# One small helical binder against a PARP catalytic domain

How can one small protein satisfy a surface that is greasy, charged and polar all at once? The target is the PARP catalytic domain-containing protein from Vitrella brassicaformis, shown here as a sequence that may be one domain of it. PARP catalytic domains use NAD+ as the source of the ADP-ribose they transfer.

Target sequence: MIAYHQTDEKSAKNIYHRGVDISLCQPYIAGKGFYTTSREDYTHHKAHNRGFMVKLGLRLGRARIFDEDGRGRARARGPLNEPLDGERLKAMGYDSVIVAYTNFLEYIIYEGARAVPLDWYPYPRQRH

The site runs along a stretch from L58 to R71 and a second stretch from Y94 to Y107. Target residues I65, F66, A100 and L105 offer greasy surface. R59, R62 and R64 bring positive charge, while D67, E68 and D69 bring negative charge. The backbone around L58, L60 and G61 also offers hydrogen-bonding groups. A binder must therefore place oily, charged and polar side chains each in the right spot.

What does the starting design bring to this? It is a minibinder of 64 residues, with a leading loop and two helices that face the target.

Starting design: SEEERENLSPEEKEDLTKEILEVVKEMVKKGNYKGIKLIKSLLDYYFTEEEKKKILKKMEEIEQ

Structure prediction before any mutation:
Amino acid sequence: MIAYHQTDEKSAKNIYHRGVDISLCQPYIAGKGFYTTSREDYTHHKAHNRGFMVKLGLRLGRARIFDEDGRGRARARGPLNEPLDGERLKAMGYDSVIVAYTNFLEYIIYEGARAVPLDWYPYPRQRH
Amino acid sequence: SEEERENLSPEEKEDLTKEILEVVKEMVKKGNYKGIKLIKSLLDYYFTEEEKKKILKKMEEIEQ
């Protein structure tokens, strides 16, 4: 699965060369994990740090799927406010989370080995 | 391509199908047809063409 993650230059460089390290990730709507989008142009909406894009190949495995509630909160038929983390999801038999927003999918992984960095570059892209 | 497809067990595929159909039901209730289109894009990643056709038919029934 092709996915995108926007961050600062230092973090993008580290992810590209060293891979994804979940221990460095902050918790958000789906807990402590690595958050990506299906579309490059929707990373800006979700990014806490900006300036560089990382393009990745993801192995999502068995995903738990949510839709958002129109306020940017994941709202599947399960508990949306329940803490979701890698150990809890693994105990339930899940490897990843997918959140369906209006215009893009968000993919969350909890193991760095599920991501293969493919490219990194300044974002927005340099114009010629 | 098949090289990019996630290899799930038959039980895992059945469970994922149930999750997809339940999310689609919620999306129909909200009128989120763009989200339904996005969910359809996952089918090629997880399912064979034959499995995808069956799931799409069930999704169409929910959308009606």
């Amino acid at each position: 699965m092709i996915a995108y993650h926007q961050t600062d230059e230092k973090s993008a460089k580290n992810i590209y060369h060293r891979g994804v390290d979940i221990s460095l990730c902050q918790p958000y709507i789906a807990g402590k994990g690595f958050y990506t989008t299906s579309r490059e142009d929707y990373t800006h909406h979700k990014a806490h740090n900006r300036g560089f894009m990382v393009k990745l190949g993801l192995r999502l495995g068995r995903a738990r799927i949510f839709d958002e509630d129109g306020r940017g909160r994941a709202r599947a038929r399960g508990p949306l406010n329940e803490p979701l983390d890698g150990e809890r999801l693994k105990a339930m038999g899940y490897d990843s989370v997918i959140v369906a927003y209006t215009n893009f999918l968000e993919y969350i992984i909890y193991e760095g080995a599920r991501a293969v960095p493919l490219d990194w570059y300044p974002y927005p892209r340099q114009r010629h | 391509s098949e090289e990019e497809r996630e290899n799930l067990s038959p039980e895992e595929k059945e469970d994922l199908t149930k999750e997809i159909l339940e999310v689609v039901k919620e999306m129909v209730k909200k009128g989120n047809y763009k989200g339904i289109k996005l969910i359809k894009s996952l089918l090629d990643y997880y399912f064979t063409e034959e499995e995808k056709k069956k799931i799409l038919k069930k999704m169409e029934e929910i959308e009606q």

In helix 1, binder residues L16 and V23 lie against I65, D15 pairs with R62, and K30 pairs with D67. In helix 2, L38, I39 and L42 cover the greasy strand around A100 and L105, while Y45 and Y46 reach the backbone near G61. In the leading loop, E6 hydrogen-bonds to the backbone of L60 and G61.

Both the structures and the verdicts below come from computation, with each complex modelled and its interface scored, and nothing here has been measured. Each mutant is compared with the parent, meaning the best design so far.

1. What does the shape of a small greasy side chain matter in the leading loop? The change is L8I, and in the parent L8 rests against target residue G61. The mutant is predicted to be damaging, so the parent stays as it is. I8 still rests against G61, so the contacts do not explain the loss. Leucine and isoleucine are equally oily and differ only in where they branch, which leaves shape as a possible but unproven cause.

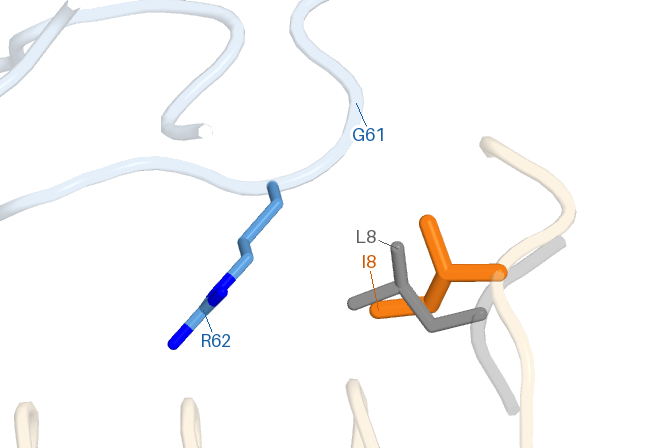
Close-up of L8I, with the old side chain in gray, the new one in orange and target residues G61 and R62 in blue. Dashes in these pictures mark polar contacts in a single prediction; some don't hold up in repeat predictions, and the text doesn't count them.

2. Does it matter whether helix 2 carries a glycine or an alanine near the target's 101–102 loop? The change is G35A, and G35 only grazes Y101 and T102. This mutant is predicted to be advantageous, and it becomes the new parent. A35 touches the same two residues just as lightly, while E6, far along the chain, gains a salt bridge with R59. The local contacts hardly change, so the gain may come from the helix itself, since alanine favors helix more than glycine does.

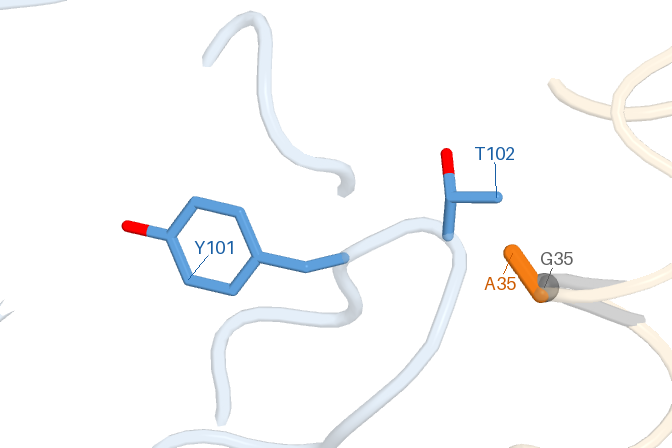
Close-up of G35A, with target residues Y101 and T102.

3. Next door, can an aromatic ring stand in for a long, positively charged side chain? The change is K34Y in helix 2, where K34 lies against T102. The mutant is predicted to be severely damaging, and the parent is kept. Y34 leaves T102 and settles against N103 instead. Elsewhere, E12 picks up R62, but E6 loses its salt bridge with R59. A rigid ring probably fits this polar loop less well than lysine's slim, flexible chain, though the contacts alone do not account for so large a drop.

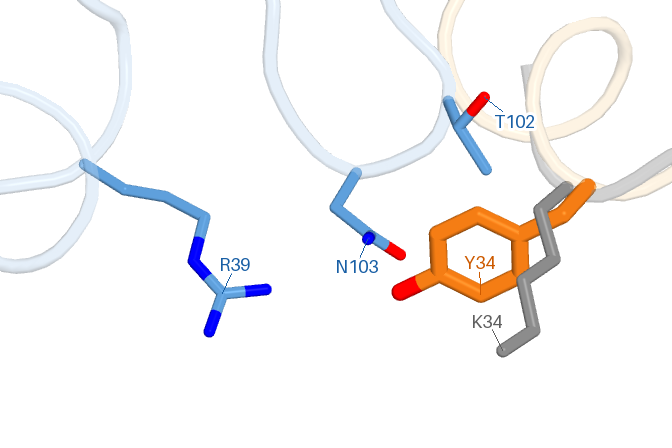
Close-up of K34Y, with target residues R39, T102 and N103.

4. What if the acid in the leading loop gives way to a ring that still has a hydroxyl? The change is E6Y. In the parent, E6 pairs with R59, hydrogen-bonds to the backbone of L60 and G61, and rests against G61. The mutant is predicted to be severely damaging and is not carried forward. Y6 keeps only its contact with G61, and the salt bridge and both hydrogen bonds are gone. The likely reason is the loss of the negative charge, which a neutral tyrosine cannot replace beside an arginine.

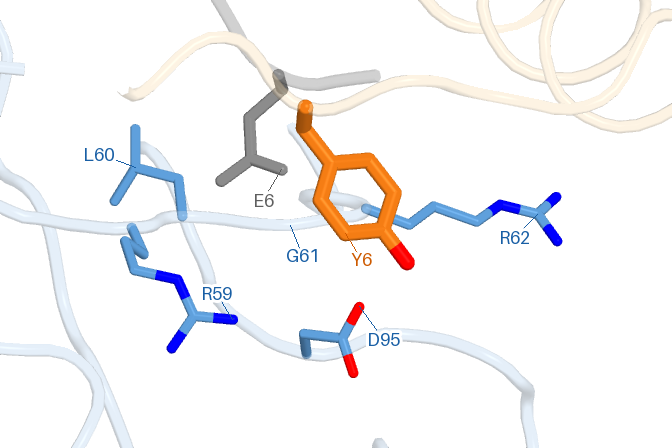
Close-up of E6Y, with target residues R59, L60, G61, R62 and D95.

5. Does a larger ring at the same place fare differently? The change is E6W, again replacing a glutamate that holds R59, the backbone of L60 and G61, and the surface of G61. It is predicted to be damaging, though by less than the tyrosine, and the parent stands. W6 lies against R59, so it still meets the arginine, but without a salt bridge. It also makes no hydrogen bond to the backbone. Contact with a broad ring does not seem to make up for the missing acid.

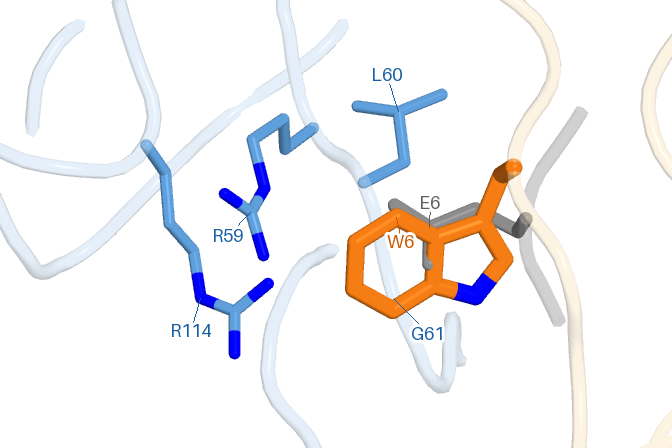
Close-up of E6W, with target residues R59, L60, G61 and R114.

6. How much of a tyrosine's work can a plain oily side chain do? The change is Y45L, near the middle of helix 2. Y45 lies against M1 and L60 and hydrogen-bonds to the backbone of L58 and L60. The mutant is predicted to be severely damaging, and the parent remains. The model does not settle on a trustworthy placement for this complex, so no new contacts can be read from it. Leucine is oily but has no hydroxyl, so it cannot make the side-chain hydrogen bonds that Y45 makes, which is a plausible part of the loss.

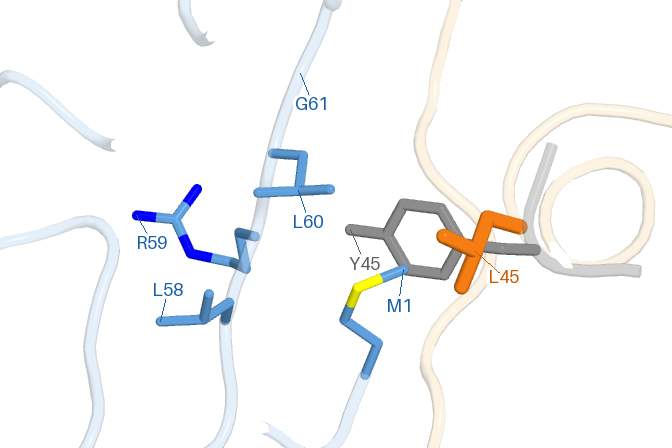
Close-up of Y45L, with target residues M1, L58, R59, L60 and G61.

7. What happens when proline enters the middle of helix 1? The change is E19P. In the parent, E19 rests against R64 and I65 and hydrogen-bonds to the backbone of I65. This mutant is predicted to be severely damaging, and the parent is retained. Here too the modelled complex is too uncertain for its contacts to be read. Proline tends to disrupt a helix and has no polar side chain, so both the scaffold and the hydrogen bond to I65 probably suffer.

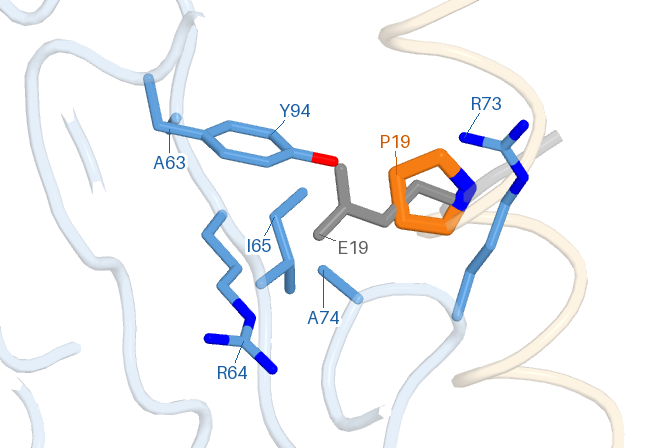
Close-up of E19P, the variant laid onto the earlier design's pose, with target residues A63, R64, I65, R73, A74 and Y94.

8. And a ring with no polar group at all in the leading loop? The change is E6F, which replaces the same glutamate and its links to R59, L60 and G61. The mutant is predicted to be severely damaging, so the parent holds. No reliable arrangement emerges from the model, and the new contacts stay unknown. Phenylalanine can neither pair with R59 nor hydrogen-bond through its side chain. That fits the pattern of the tyrosine and tryptophan mutants, which also lack the acid.

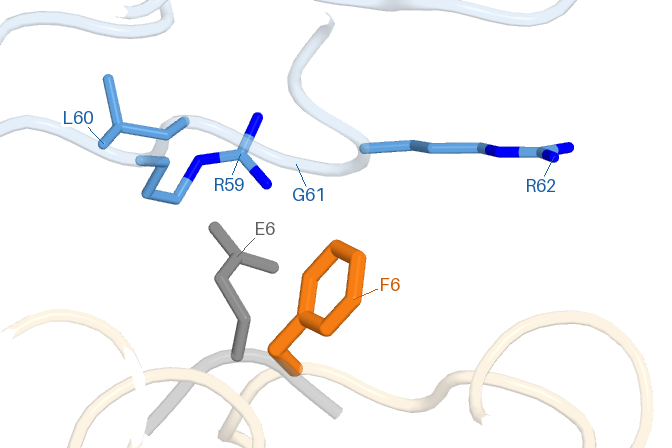
Close-up of E6F, with target residues R59, L60, G61 and R62.

9. If the tyrosine of helix 2 is removed almost entirely, can its neighbors cover the space? The change is Y45G, which takes away the contacts with M1 and L60 and the hydrogen bonds to the backbone of L58 and L60. The mutant is predicted to be damaging, less so than leucine here, and the parent stays. G45 scarcely meets M1. L42 now reaches M1 and E6 moves against L60, but E6 loses its salt bridge with R59. Glycine has no side chain to supply either ring or hydroxyl, and the neighbors seem to compensate only in part. Why leucine fares worse than glycine is not clear from the contacts.

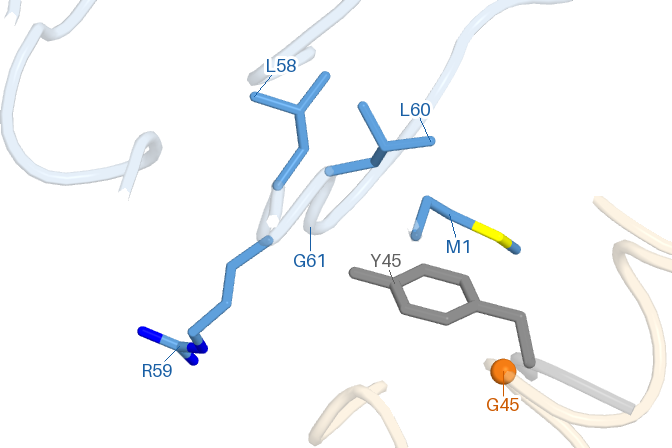
Close-up of Y45G, with target residues M1, L58, R59, L60 and G61.

10. Since A35 only skims Y101 and T102, would a bigger side chain reach them better? The change is A35Y in helix 2. It is predicted to be severely damaging, and the parent keeps its alanine. The modelled pose is too unsure to show what Y35 touches. Tyrosine is far bulkier than alanine, and a helix this close to the loop probably has no room for it.

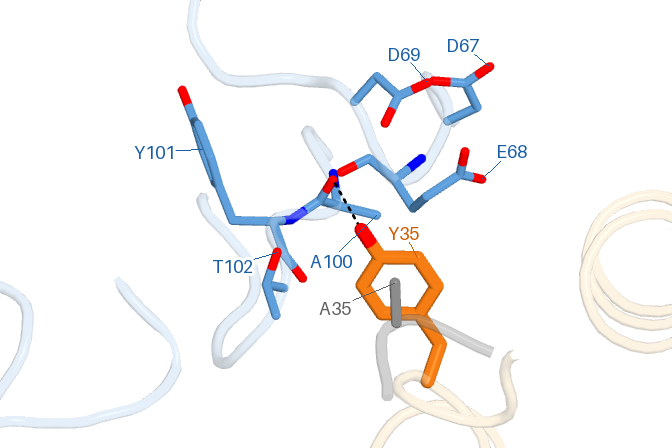
Close-up of A35Y, with target residues D67, E68, D69, A100, Y101 and T102.

11. Which oily side chain suits the spot in helix 1 that faces D67? The change is M27L, and M27 lies against D67. The mutant is predicted to be advantageous, and it takes over as the parent. L27 keeps the contact with D67, while N32, in the loop between the helices, gains a hydrogen bond to T102. Leucine is as oily as methionine but stiffer, which may help, although the contact at this position looks the same before and after.

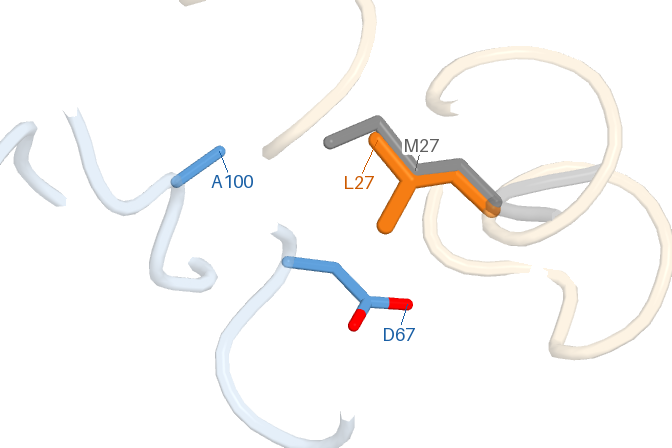
Close-up of M27L, with target residues D67 and A100.

12. Is that hydrogen bond from N32 to T102 needed? The change is N32A, which removes the side chain that makes it. The mutant is predicted to be tolerated, with no real difference from the parent, which is kept. A32 rests against T102 instead. Farther off, E12 meets R62, E19 pairs with R64 and I20 touches I65, while D15 leaves R62, E19 loses its hydrogen bond to Y94 and L27 leaves D67. Small alanine still fits beside T102, so the hydrogen bond appears helpful at most, not essential.

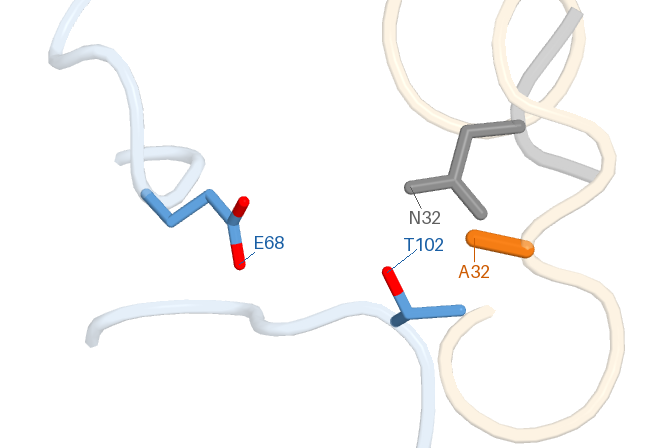
Close-up of N32A, with target residues E68 and T102.

13. Would a polar side chain do better than an oily one beside an aspartate? The change is L27Q, where L27 lies against D67. The mutant is predicted to be severely damaging, and the parent is unchanged. Q27 does form a hydrogen bond to D67, and I20 gains a contact with I65, but D15 no longer rests against R62. The new hydrogen bond evidently does not repay the cost. Leucine and methionine are both oily and glutamine is not, so the position seems to need greasy character despite the acid nearby.

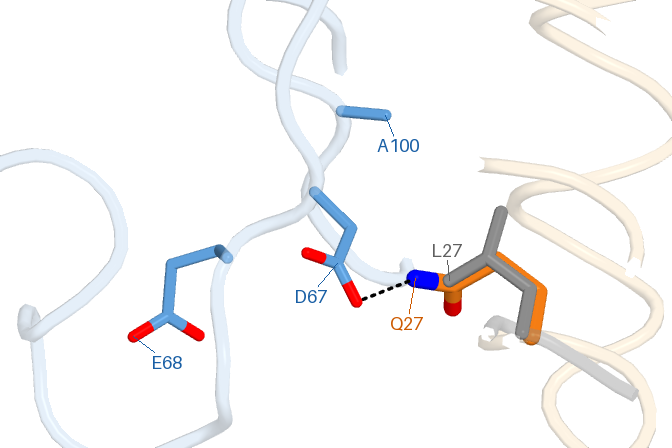
Close-up of L27Q, with target residues D67, E68 and A100.

14. Beside R64, does helix 1 need a negative charge or only a polar side chain? The change is E19Q. E19 rests against R64 and Y94, and hydrogen-bonds to Y94 and to the backbone of I65. The mutant is predicted to be advantageous, and it becomes the parent. Q19 hydrogen-bonds to R64 and to the backbone of both A63 and I65, and still lies against R64. Nearby, E12 takes over from D15 in resting against R62. An uncharged amide can both donate and accept hydrogen bonds, which probably suits this mix of backbone and side chain.

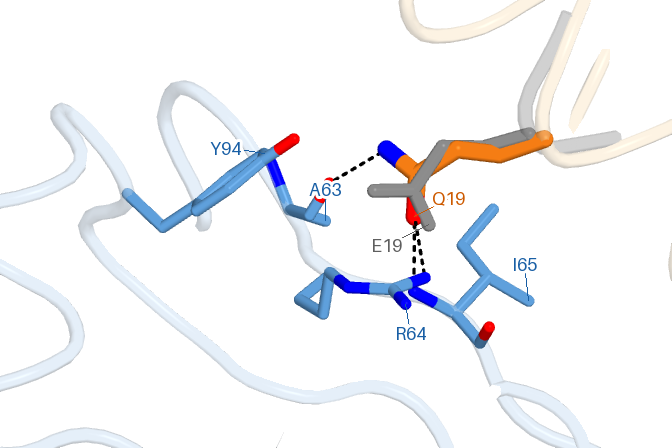
Close-up of E19Q, with target residues A63, R64, I65 and Y94.

15. Does reversing a charge near the start of the chain reach the interface? The change is E2R, in the leading loop, where E2 has no lasting contact with the target. The mutant is predicted to be tolerated, level with the parent, which remains in place. R2 finds no lasting contact either. With nothing touched before or after, the charge here probably has little to act on.

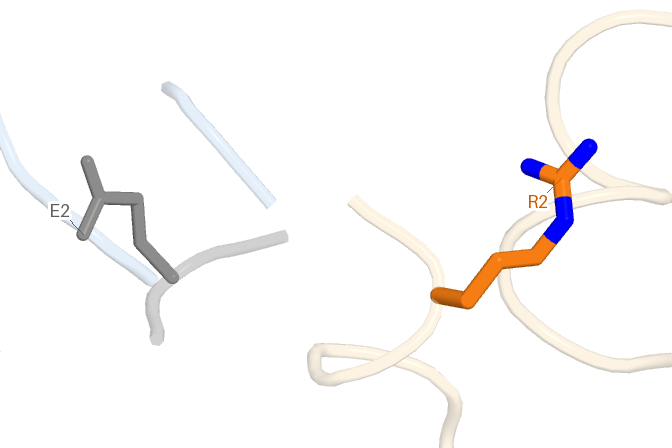
Close-up of E2R, the old binder laid onto the new pose, with no target residue close enough to be drawn.

16. And what if its neighbor loses its charge? The change is E3Q, at another loop position without a steady partner on the target. It too is predicted to be tolerated, with nothing to separate it from the parent, and the parent goes on. Q3 makes no steady contact. As with E2, a side chain that stays clear of the target probably has little influence on the interface.

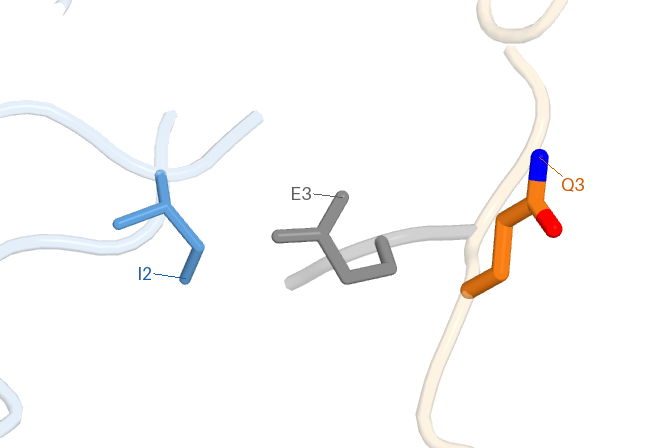
Close-up of E3Q, with target residue I2.

17. Can the center of helix 1 accept an acid where it faces I65, F66 and D67? The change is V23E, and V23 lies against all three. The mutant is predicted to be damaging, and the parent keeps its valine. E23 still touches the three residues and adds a hydrogen bond to the backbone of D67. It also puts a negative charge close to the negative D67. Repulsion between the two acids is the likely reason that the extra hydrogen bond does not help.

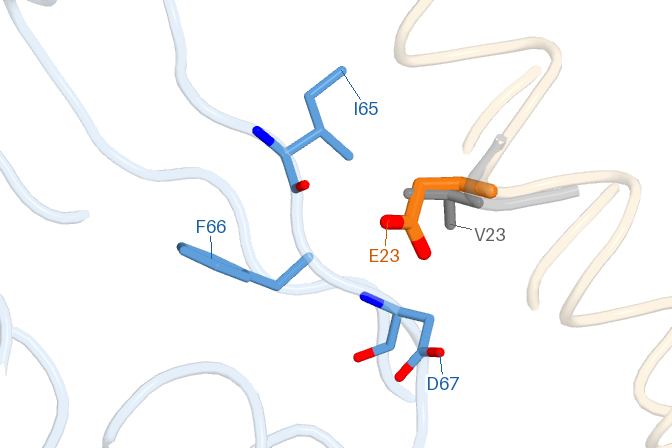
Close-up of V23E, with target residues I65, F66 and D67.

18. If alanine can sit beside T102, can a large ring do so as well? The change is N32Y, in the loop between the helices, where N32 hydrogen-bonds to T102. The mutant is predicted to be damaging, and the parent is not replaced. Y32 lies against T102, and the backbone of A35 gains a hydrogen bond to the backbone of T102, but L27 leaves D67 and K34 leaves T102. The small N32A mutant also lacks the original hydrogen bond yet holds level, so the size of tyrosine is the likelier problem.

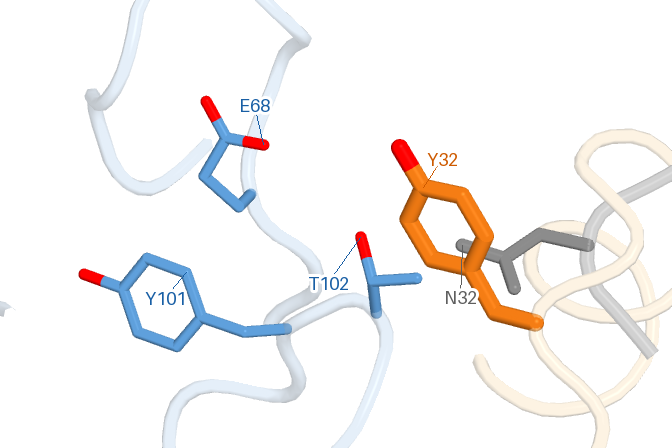
Close-up of N32Y, with target residues E68, Y101 and T102.

19. Does a longer oily side chain gain anything near I65? The change is I20M in helix 1, where I20 only brushes I65. The mutant is predicted to be tolerated, about equal to the parent, which is kept. M20 rests more firmly against I65. Both side chains are oily and similar in size, so the exchange probably changes little, and the added contact brings no clear predicted gain.

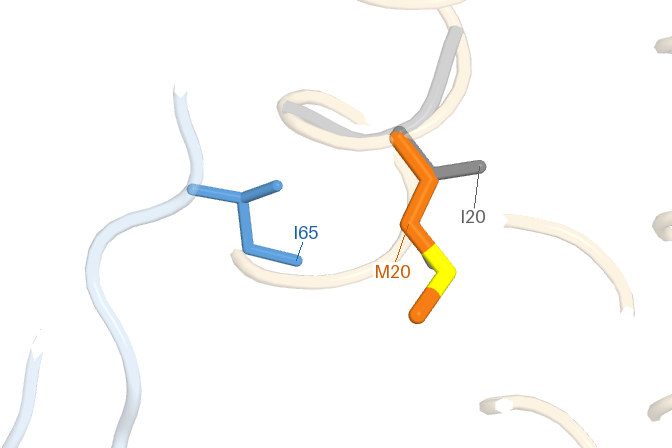
Close-up of I20M, with target residue I65.

Which design comes out best overall? It is the E19Q mutant, which also carries G35A and M27L, and its predicted improvement over the starting design is large.

Final design: SEEERENLSPEEKEDLTKQILEVVKELVKKGNYKAIKLIKSLLDYYFTEEEKKKILKKMEEIEQ

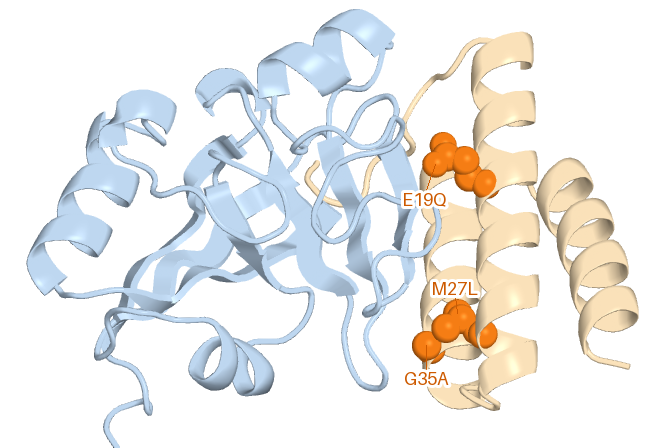
The whole final complex, target pale blue and binder pale orange, with the side chains that differ from the start as orange spheres.

What, then, does this target want from a binder? The predictions favor an oily face on helix 1. V23 lies against I65, F66 and D67, and an acid there does worse. Position 27 favors leucine over methionine and rejects glutamine, even though its neighbor is D67. Position 20 accepts isoleucine or methionine.

Where does polarity pay? Position 19 favors glutamine, which reaches R64 and the backbone of A63 and I65; glutamate is workable, and proline is to be avoided. Position 6 favors glutamate, since all three aromatic replacements do worse. Its hydrogen bonds to the backbone of L60 and G61 persist in the final model, whereas its salt bridge with R59 does not, so that pairing seems dispensable. Position 45 favors tyrosine, which combines a ring against M1 and L60 with hydrogen bonds to the backbone.

Where is space short? Around T102, the predictions favor small or slender side chains: alanine at 35, lysine at 34, and asparagine or alanine at 32. Tyrosine is predicted to be damaging at all three. Leucine is the better choice over isoleucine at position 8, for reasons the contacts do not show, while positions 2 and 3 tolerate the changes tried.

What remains open? In the final model, D15 pairs with R62, E26 with R71, and K30 with D67 and D69, while L16 covers I65 and L38, I39 and L42 cover the greasy strand. These contacts match charge with opposite charge and oil with oil, but no change tests them here, so their importance is only an expectation.